The target was the bacterial hydrogenase maturation nickel metallochaperone HypA.

Target sequence: MLDGNAAAGVLREVFAADMTMAFTSCAGCGTTYQLGELRLFASAMGMILRCPSCDMAMLRVGNIPNGYWLDLRGVQVIKVARA

Starting minibinder sequence: NKKLVRIINKFLYFIYNMPGKPPKEVVIHLDPKKGSAVPELEYGDDPNAPSKEERKEIMKKLEKIAEKVLKED

In silico complex, binder last:
């Protein structure tokens, strides 16, 4: 099972900032994780990053022609730092 | 949730392209029911951080970015 670091390249294409050190909070349980700590489920259709605590689908990335779609409904807060 | 992602990207683009020192940390509070987001800029104890008045103006601009995206069909 891969972690969220394996999704970094795709996320760099979707977001305007470097997301490798970003923190996300789970909308299901409120626990905060770095993107690299989330559990990655990958398939031909895309990928899902799941909360390690409550298994909520926090972030979903779908493959489409010429790009990706992104679903953030499982994320309550995103923190981006430049330090 | 296409609008939500677009709002987040426009927030990040604006924040990292505005003049002056960028914030130490950007916290984005998501509201999936409204399909919107509210940014919070953390500057810490940096003497070069924007003033209280400047932060209010930055926040007004970010709010207008979100409003514009939400008005799109």
């Amino acid at each position: 099972m891969l972690d969220g670091n394996a999704a970094a390249g795709v996320l760099r294409e979707v977001f305007a900032a470097d997301m490798t050190m970003a923190f996300t909070s789970c909308a299901g349980c409120g626990t905060t994780y770095q993107l690299g700590e989330l559990r990655l489920f990958a398939s031909a259709m895309g990928m899902i990053l799941r909360c390690p605590s409550c298994d909520m689908a926090m972030l979903r990335v779908g493959n489409i022609p010429n790009g990706y779609w992104l679903d953030l409904r499982g994320v309550q807060v995103i923190k981006v730092a430049r330090a | 949730n296409k609008k939500l992602v677009r709002i987040i990207n426009k927030f990040l683009y604006f924040i990292y392209n505005m003049p002056g020192k960028p914030p130490k940390e950007v916290v984005i509070h998501l509201d999936p029911k409204k399909g919107s987001a509210v940014p919070e800029l953390e500057y810490g104890d940096d003497p070069n951080a924007p003033s209280k008045e400047e932060r209010k103006e930055i926040m007004k601009k970010l709010e207008k970015i979100a409003e514009k995206v939400l008005k799109e069909d």

None of these binders was made or tested; their structures and binding effects alike are predictions.

## Step 1: Val5Glu and Val26Trp

For Val5Glu with Val26Trp, the prediction was far worse binding than for the starting design, which remained the parent. Val5, on the binder's first helix, had rested against target Leu70, while Val26, on its first strand, had paired backbone to backbone with target Val80. The variant could not be placed reliably on HypA. A charge beside leucine or a bulky ring in the paired strand could each have been responsible.

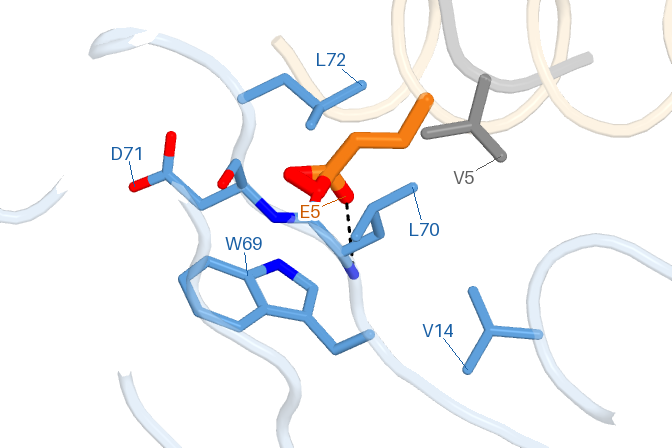
Val5Glu is shown with target Val14, Leu70 and Leu72, the old side chain in gray, the new one in orange and target residues in blue. These views use one predicted model apiece and draw its polar contacts as dashes; the description keeps to bonds found in a majority of the models.

## Step 2: Glu25Trp and Leu30Val

After Glu25Trp and Leu30Val, modelled binding fell below that of the parent, which was kept. On the binder's strand, Glu25 had lain against target Lys79 and Ala81. Leu30 had nestled among target Leu72, Val75, Gln76 and Ile78, its backbone hydrogen-bonded to that of Gln76. Valine may have been too short for this largely nonpolar patch, but no dependable bound structure emerged to show it.

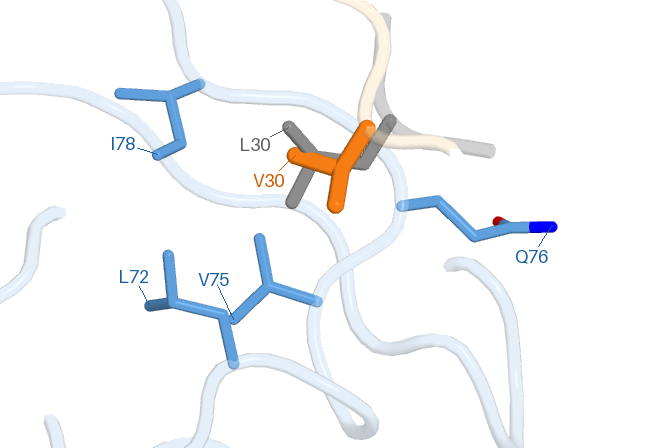
Leu30Val is shown with target Leu72, Val75, Gln76 and Ile78.

## Step 3: Tyr16Val and Lys24Leu

Under Tyr16Val and Lys24Leu, predicted binding was far worse, and both edits were dropped. The original residues had converged on target Arg82, Tyr16 leaning on it from the helix and Lys24 pairing with its backbone from the strand. The variant's position was uncertain. Losing an aromatic face, a good partner for arginine, was a plausible cause, although Lys24Leu may have contributed.

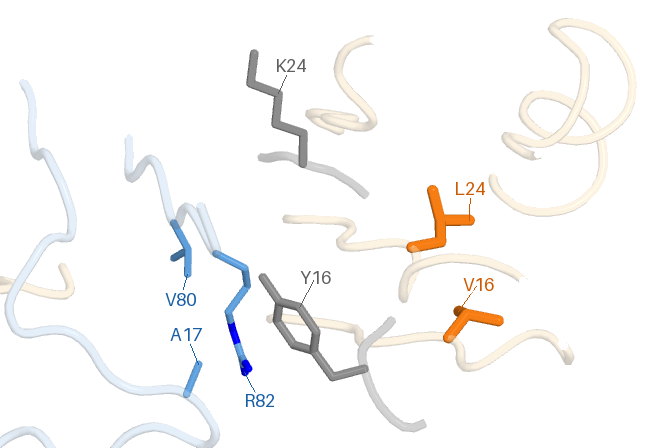
Tyr16Val and Lys24Leu are overlaid on the parent's pose, with target Ala17, Val80 and Arg82.

## Step 4: Asn1Ser and Pro32His

Asn1Ser and Pro32His were evaluated together and greatly helped predicted binding, so this variant became the parent. In a binder loop, Pro32 had only grazed target Arg73. His32 lay against target Leu72 and Arg73 and hydrogen-bonded to the backbone of Leu72 and Val75. Unlike proline, histidine can donate hydrogen bonds to exposed carbonyls.

At the binder's terminus, Ser1 merely brushed target Leu70, giving up Asn1's contact with target Asp71 and its bond to the Leu72 backbone. Binder Leu30 also lost its packing against target Gln76. The contacts suggested His32 as the source of the gain, though neither edit was tried alone.

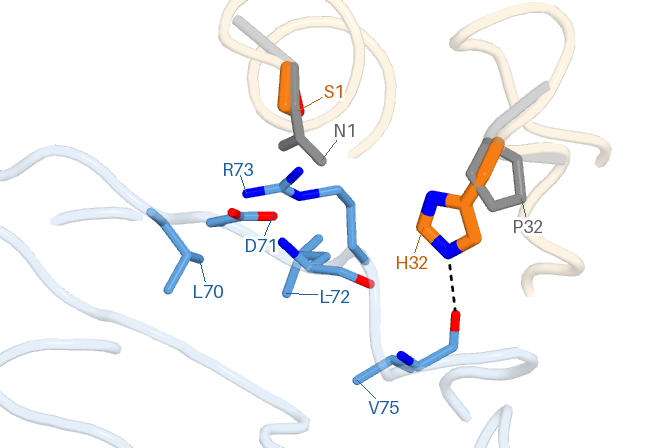
Pro32His and Asn1Ser are shown with target Leu70, Asp71, Leu72, Arg73 and Val75.

## Step 5: Glu25Phe and Val26Glu

With Glu25Phe and Val26Glu present, computed binding appeared sharply diminished, and the parent stood. Binder Glu25 had made only glancing contact with target Lys79, Val80 and Ala81, whereas Val26 had bonded to the Val80 backbone. No trustworthy complex was obtained. Glutamate can make the same backbone bond, so any harm at position 26 probably came from replacing a compact, nonpolar side chain well suited to strands.

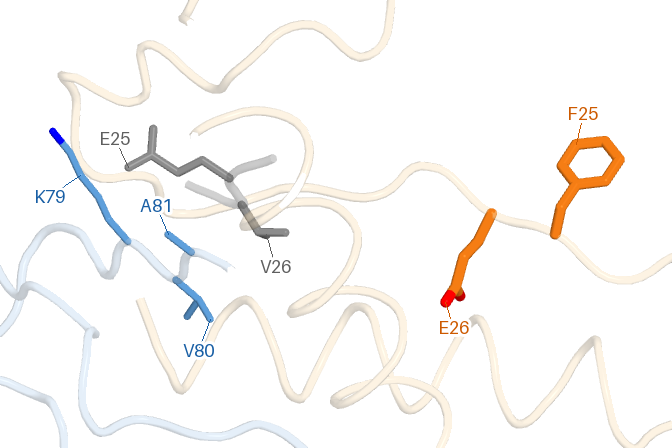
Glu25Phe and Val26Glu are overlaid on the parent's pose, with target Lys79, Val80 and Ala81.

## Step 6: Val5Lys and Asn9Leu

The effect of Val5Lys with Asn9Leu was strongly unfavorable for predicted binding, and neither was kept. From the binder's helix, Asn9 had hydrogen-bonded to the backbone of target Val14 and Ala16 while touching Phe15 and Ala16. Leucine, with no side-chain amide, retained only the Phe15 contact. Lys5 met target Val14 and Leu70, where valine had met Leu70 and Leu72. Lost hydrogen bonds and a charge among nonpolar residues were both likely costs.

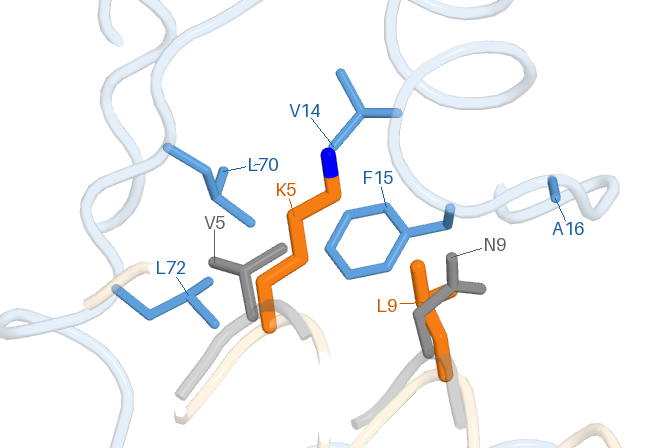
Asn9Leu and Val5Lys are shown with target Val14, Phe15, Ala16, Leu70 and Leu72.

## Step 7: Val5Trp and Leu30His

For Val5Trp with Leu30His, the model's call was far worse binding, leaving the parent in place. Binder Val5 had touched target Leu70 and Leu72, and Leu30 had touched Leu72, Val75 and Ile78. The variant found no convincing position on this hydrophobic surface. Tryptophan may have been too large for it, histidine too polar, or both.

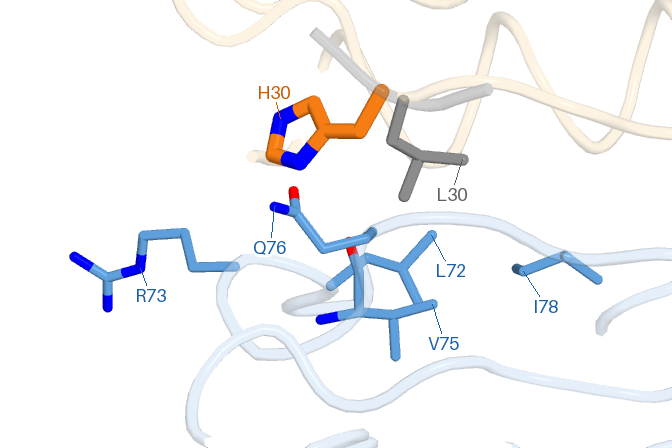
Leu30His is shown with target Leu72, Arg73, Val75, Gln76 and Ile78.

## Step 8: Leu12Val and Leu30Phe

After Leu12Val and Leu30Phe, modelled binding moved steeply downward, and the pair was discarded. Leu12 had reached target Ala17 from the helix, but the shorter valine made no lasting contact. Phe30 kept leucine's partners and added packing and a hydrogen bond with target Gln76, while binder Val5 lost touch with target Leu72. The helix may have loosened, through the shorter side chain or the bulk of the new ring.

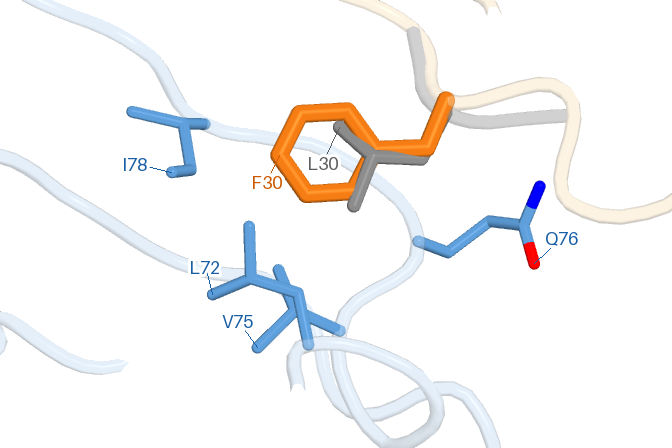
Leu30Phe is shown with target Leu72, Val75, Gln76 and Ile78.

## Step 9: Lys24Trp and Leu30Asn

Under Lys24Trp and Leu30Asn, binding was expected to be far worse, so the parent was retained. Binder Lys24 had only skimmed target Ala81 and Arg82, while Leu30 had sat against Leu72, Val75 and Ile78. The new contacts could not be assigned with confidence. Asparagine is close to leucine in shape, which made its polarity a suspect, but the tryptophan could not be excluded.

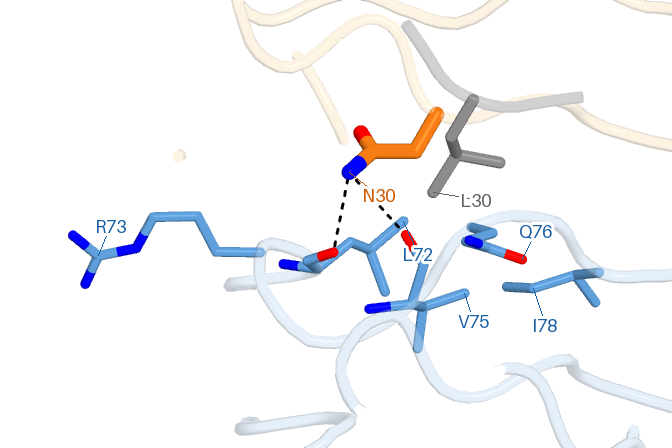
Leu30Asn is shown with target Leu72, Arg73, Val75, Gln76 and Ile78.

## Step 10: Ser1Phe and His29Ser

Evaluated as a pair, Ser1Phe and His29Ser hurt predicted binding and were set aside. Phe1 settled against target Leu70 and Asp71, where serine had scarcely reached Leu70. Ser29, like the histidine before it, only brushed target Gln76 and Val77, and binder Leu30 regained its packing against Gln76. These contacts did not explain the decline.

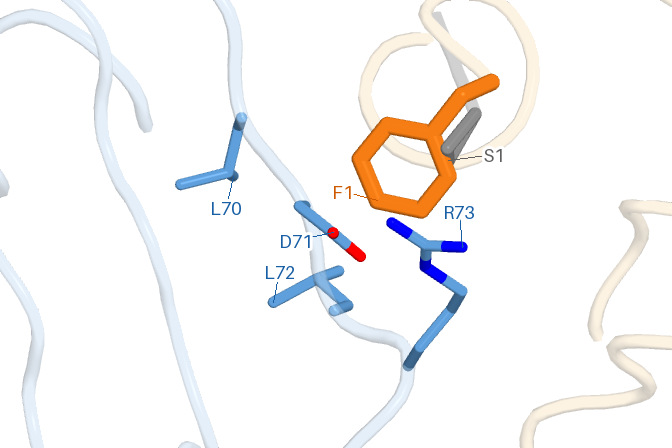
Ser1Phe is shown with target Leu70, Asp71, Leu72 and Arg73.

## Step 11: Tyr16Phe and His32Glu

In the presence of Tyr16Phe and His32Glu, modelled binding appeared much weaker, and the parent stayed. Phe16 preserved tyrosine's contact with target Arg82. Glu32 still touched target Arg73, but it lost histidine's hydrogen bonds to the Leu72 and Val75 backbone and brought a negative charge close to target Asp71. Repulsion and the missing bonds offered the likeliest explanation.

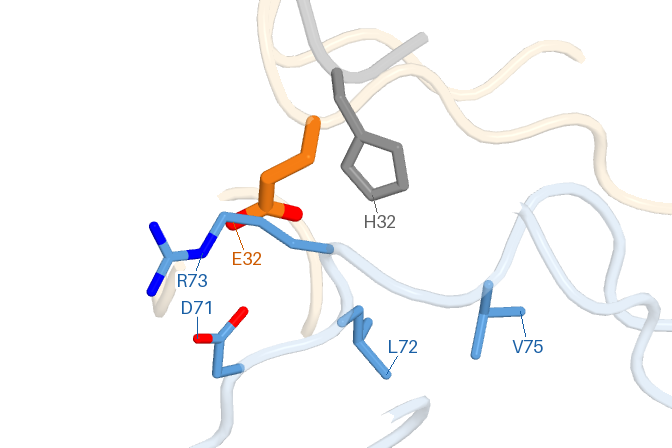
His32Glu is shown with target Asp71, Leu72, Arg73 and Val75.

## Step 12: Tyr16Phe and Leu30Val

Tyr16Phe with Leu30Val had an unfavorable effect on predicted binding and was not carried forward. Phe16 touched target Val80 as well as Arg82. Val30 kept the backbone pairing with target Gln76 and rested against it, but no longer reached Leu72, Val75 or Ile78. This suggested that strand pairing could not substitute for leucine's reach, although removing the tyrosine hydroxyl may also have mattered.

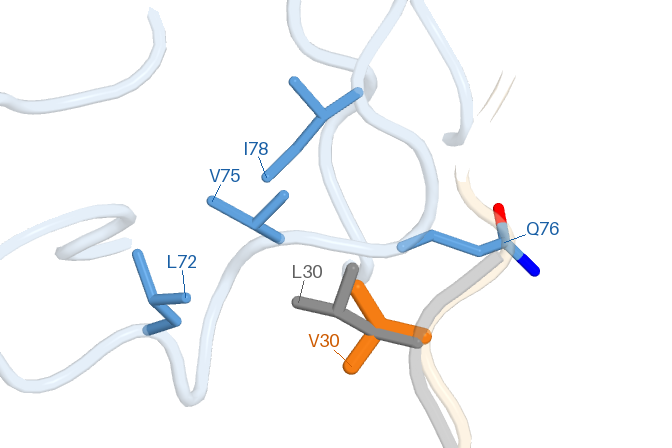
Leu30Val is shown with target Leu72, Val75, Gln76 and Ile78.

## Step 13: Lys2Asn and Tyr13Glu

For Lys2Asn with Tyr13Glu, the prediction was better binding, and the variant became the parent. On the binder's helix, Lys2 had lain against target Trp69, and Tyr13 against target Ala16. Asn2 only grazed Trp69 and Leu70, and Glu13 hardly met Ala16, while binder Leu30 recovered its packing against target Gln76. The lighter contacts at the edited positions gave no clear reason for the gain.

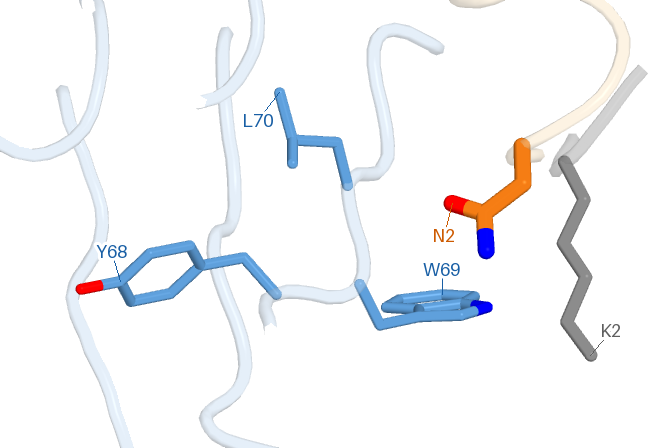
Lys2Asn is shown with target Tyr68, Trp69 and Leu70.

## Step 14: Ile8Tyr and His29Asn

After Ile8Tyr and His29Asn, computed binding dropped relative to the new parent, which was kept. Ile8 had contacted target Phe15; tyrosine also reached Met19, Ile78 and Val80, but binder Leu12 lost its own contact with Val80. Asn29, like histidine, stayed at the fringe of target Gln76 and Val77. The ring may have crowded its helical neighbor, or His29 may have mattered more than its contacts implied, since step 10 had also removed it.

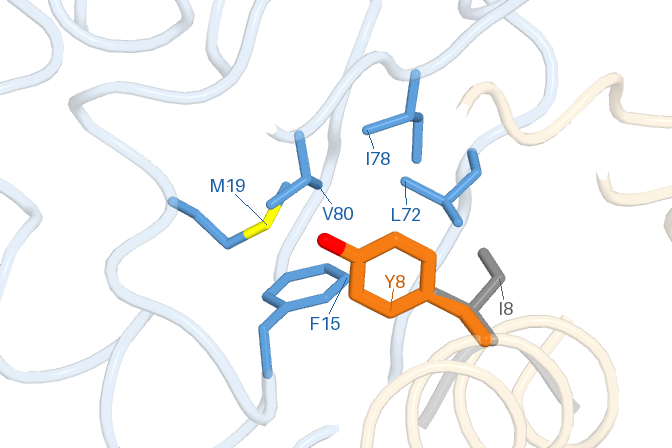
Ile8Tyr is shown with target Phe15, Met19, Leu72, Ile78 and Val80.

## Step 15: Val5Met and Val26Glu

Under Val5Met and Val26Glu, predicted binding was far worse, and the parent was unchanged. Binder Val5 had touched target Leu70, and Val26 had paired with target Val80. As in step 5, a variant carrying Glu26 had no well-defined bound position. That recurrence pointed to the glutamate, without showing that the longer methionine was harmless.

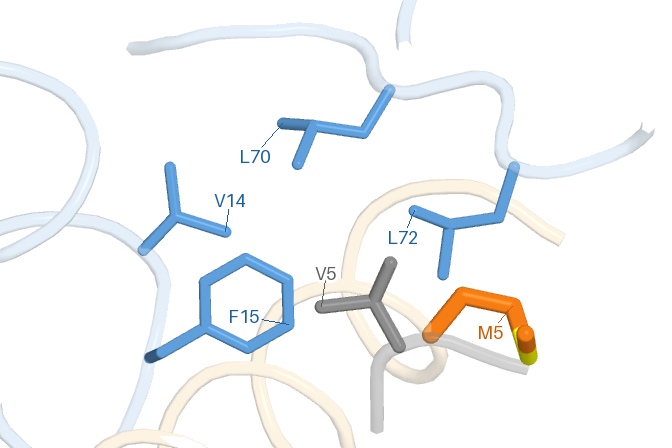
Val5Met is overlaid on the parent's pose, with target Val14, Phe15, Leu70 and Leu72.

## Step 16: Tyr16Trp and Gly44Asp

Tyr16Trp and Gly44Asp, evaluated together, helped predicted binding and gave the next parent. Trp16 kept tyrosine's contact with target Arg82 and extended to Ala81. In a binder loop, Gly44 had made no stable contact, whereas Asp44 formed a salt bridge with Arg82. Binder Pro22 also came against that arginine and bonded to it through its own backbone, and Asn2 gained a hydrogen bond to the backbone of target Leu70. A broader aromatic face and an opposite charge both suit arginine, so either edit or both could have supplied the gain.

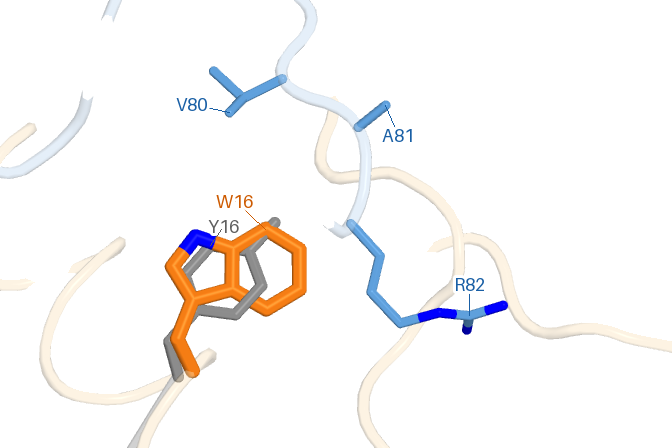
Tyr16Trp is shown with target Val80, Ala81 and Arg82.

## Step 17: Leu30Ser and Asp44Leu

With Leu30Ser and Asp44Leu present, modelled binding appeared greatly diminished, and both were rejected. Binder Leu30 had filled the patch formed by target Leu72, Val75, Gln76 and Ile78, and Asp44 had paired with the charge of target Arg82. The variant could not be positioned with confidence. Small, polar serine and uncharged leucine presumably weakened both sites at once.

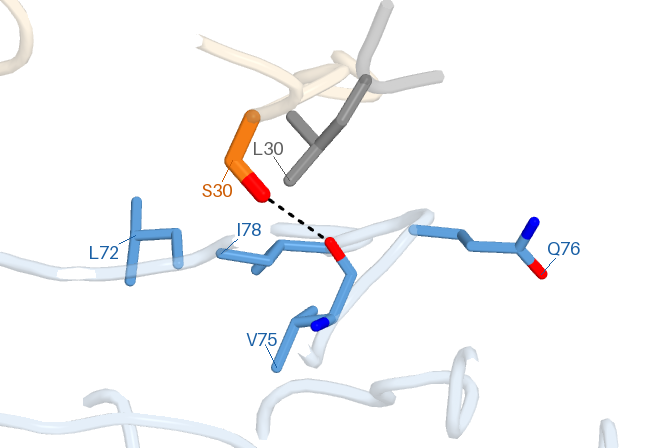
Leu30Ser is shown with target Leu72, Val75, Gln76 and Ile78.

## The resulting design

The best design was that of step 16, with predicted binding far better than the start and a confidently modelled interface. It carried Asn1Ser, Lys2Asn, Tyr13Glu, Tyr16Trp, Pro32His and Gly44Asp.

Final sequence: SNKLVRIINKFLEFIWNMPGKPPKEVVIHLDHKKGSAVPELEYDDDPNAPSKEERKEIMKKLEKIAEKVLKED

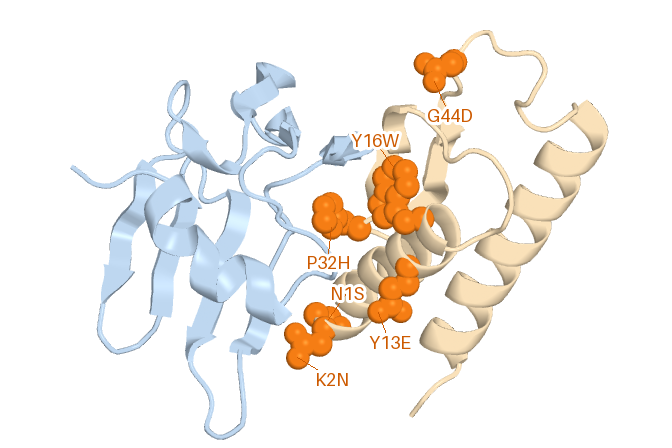
The whole final complex is shown with HypA in pale blue, the binder in pale orange and side chains that differ from the start as orange spheres.

The predictions favored a binder that paired the backbone of Lys24, Val26, Ile28 and Leu30 with target Arg82, Val80, Ile78 and Gln76, respectively. Along that strand they preferred compact valine at 26 and leucine at 30, which reached the target's nonpolar Leu72, Val75 and Ile78. On the helix, aliphatic Leu4, Val5, Ile8 and Leu12 covered target Phe15, Leu70, Leu72 and Val80. Around this core, the favored design offered hydrogen-bonding side chains to the target backbone at Asn2, Asn9 and His32, and met target Arg82 with a large aromatic ring at 16 and an acid at 44.

Because edits came in pairs, the warnings for single positions remained inferences. The predictions disfavored charged or bulkier residues at binder positions 5 and 26, tyrosine at 8, loss of the amide at 9, valine at 12 or 16, and an acid at 32 beside target Asp71. Every variant that replaced Leu30, whether with a shorter, aromatic or polar residue, was predicted to bind less well.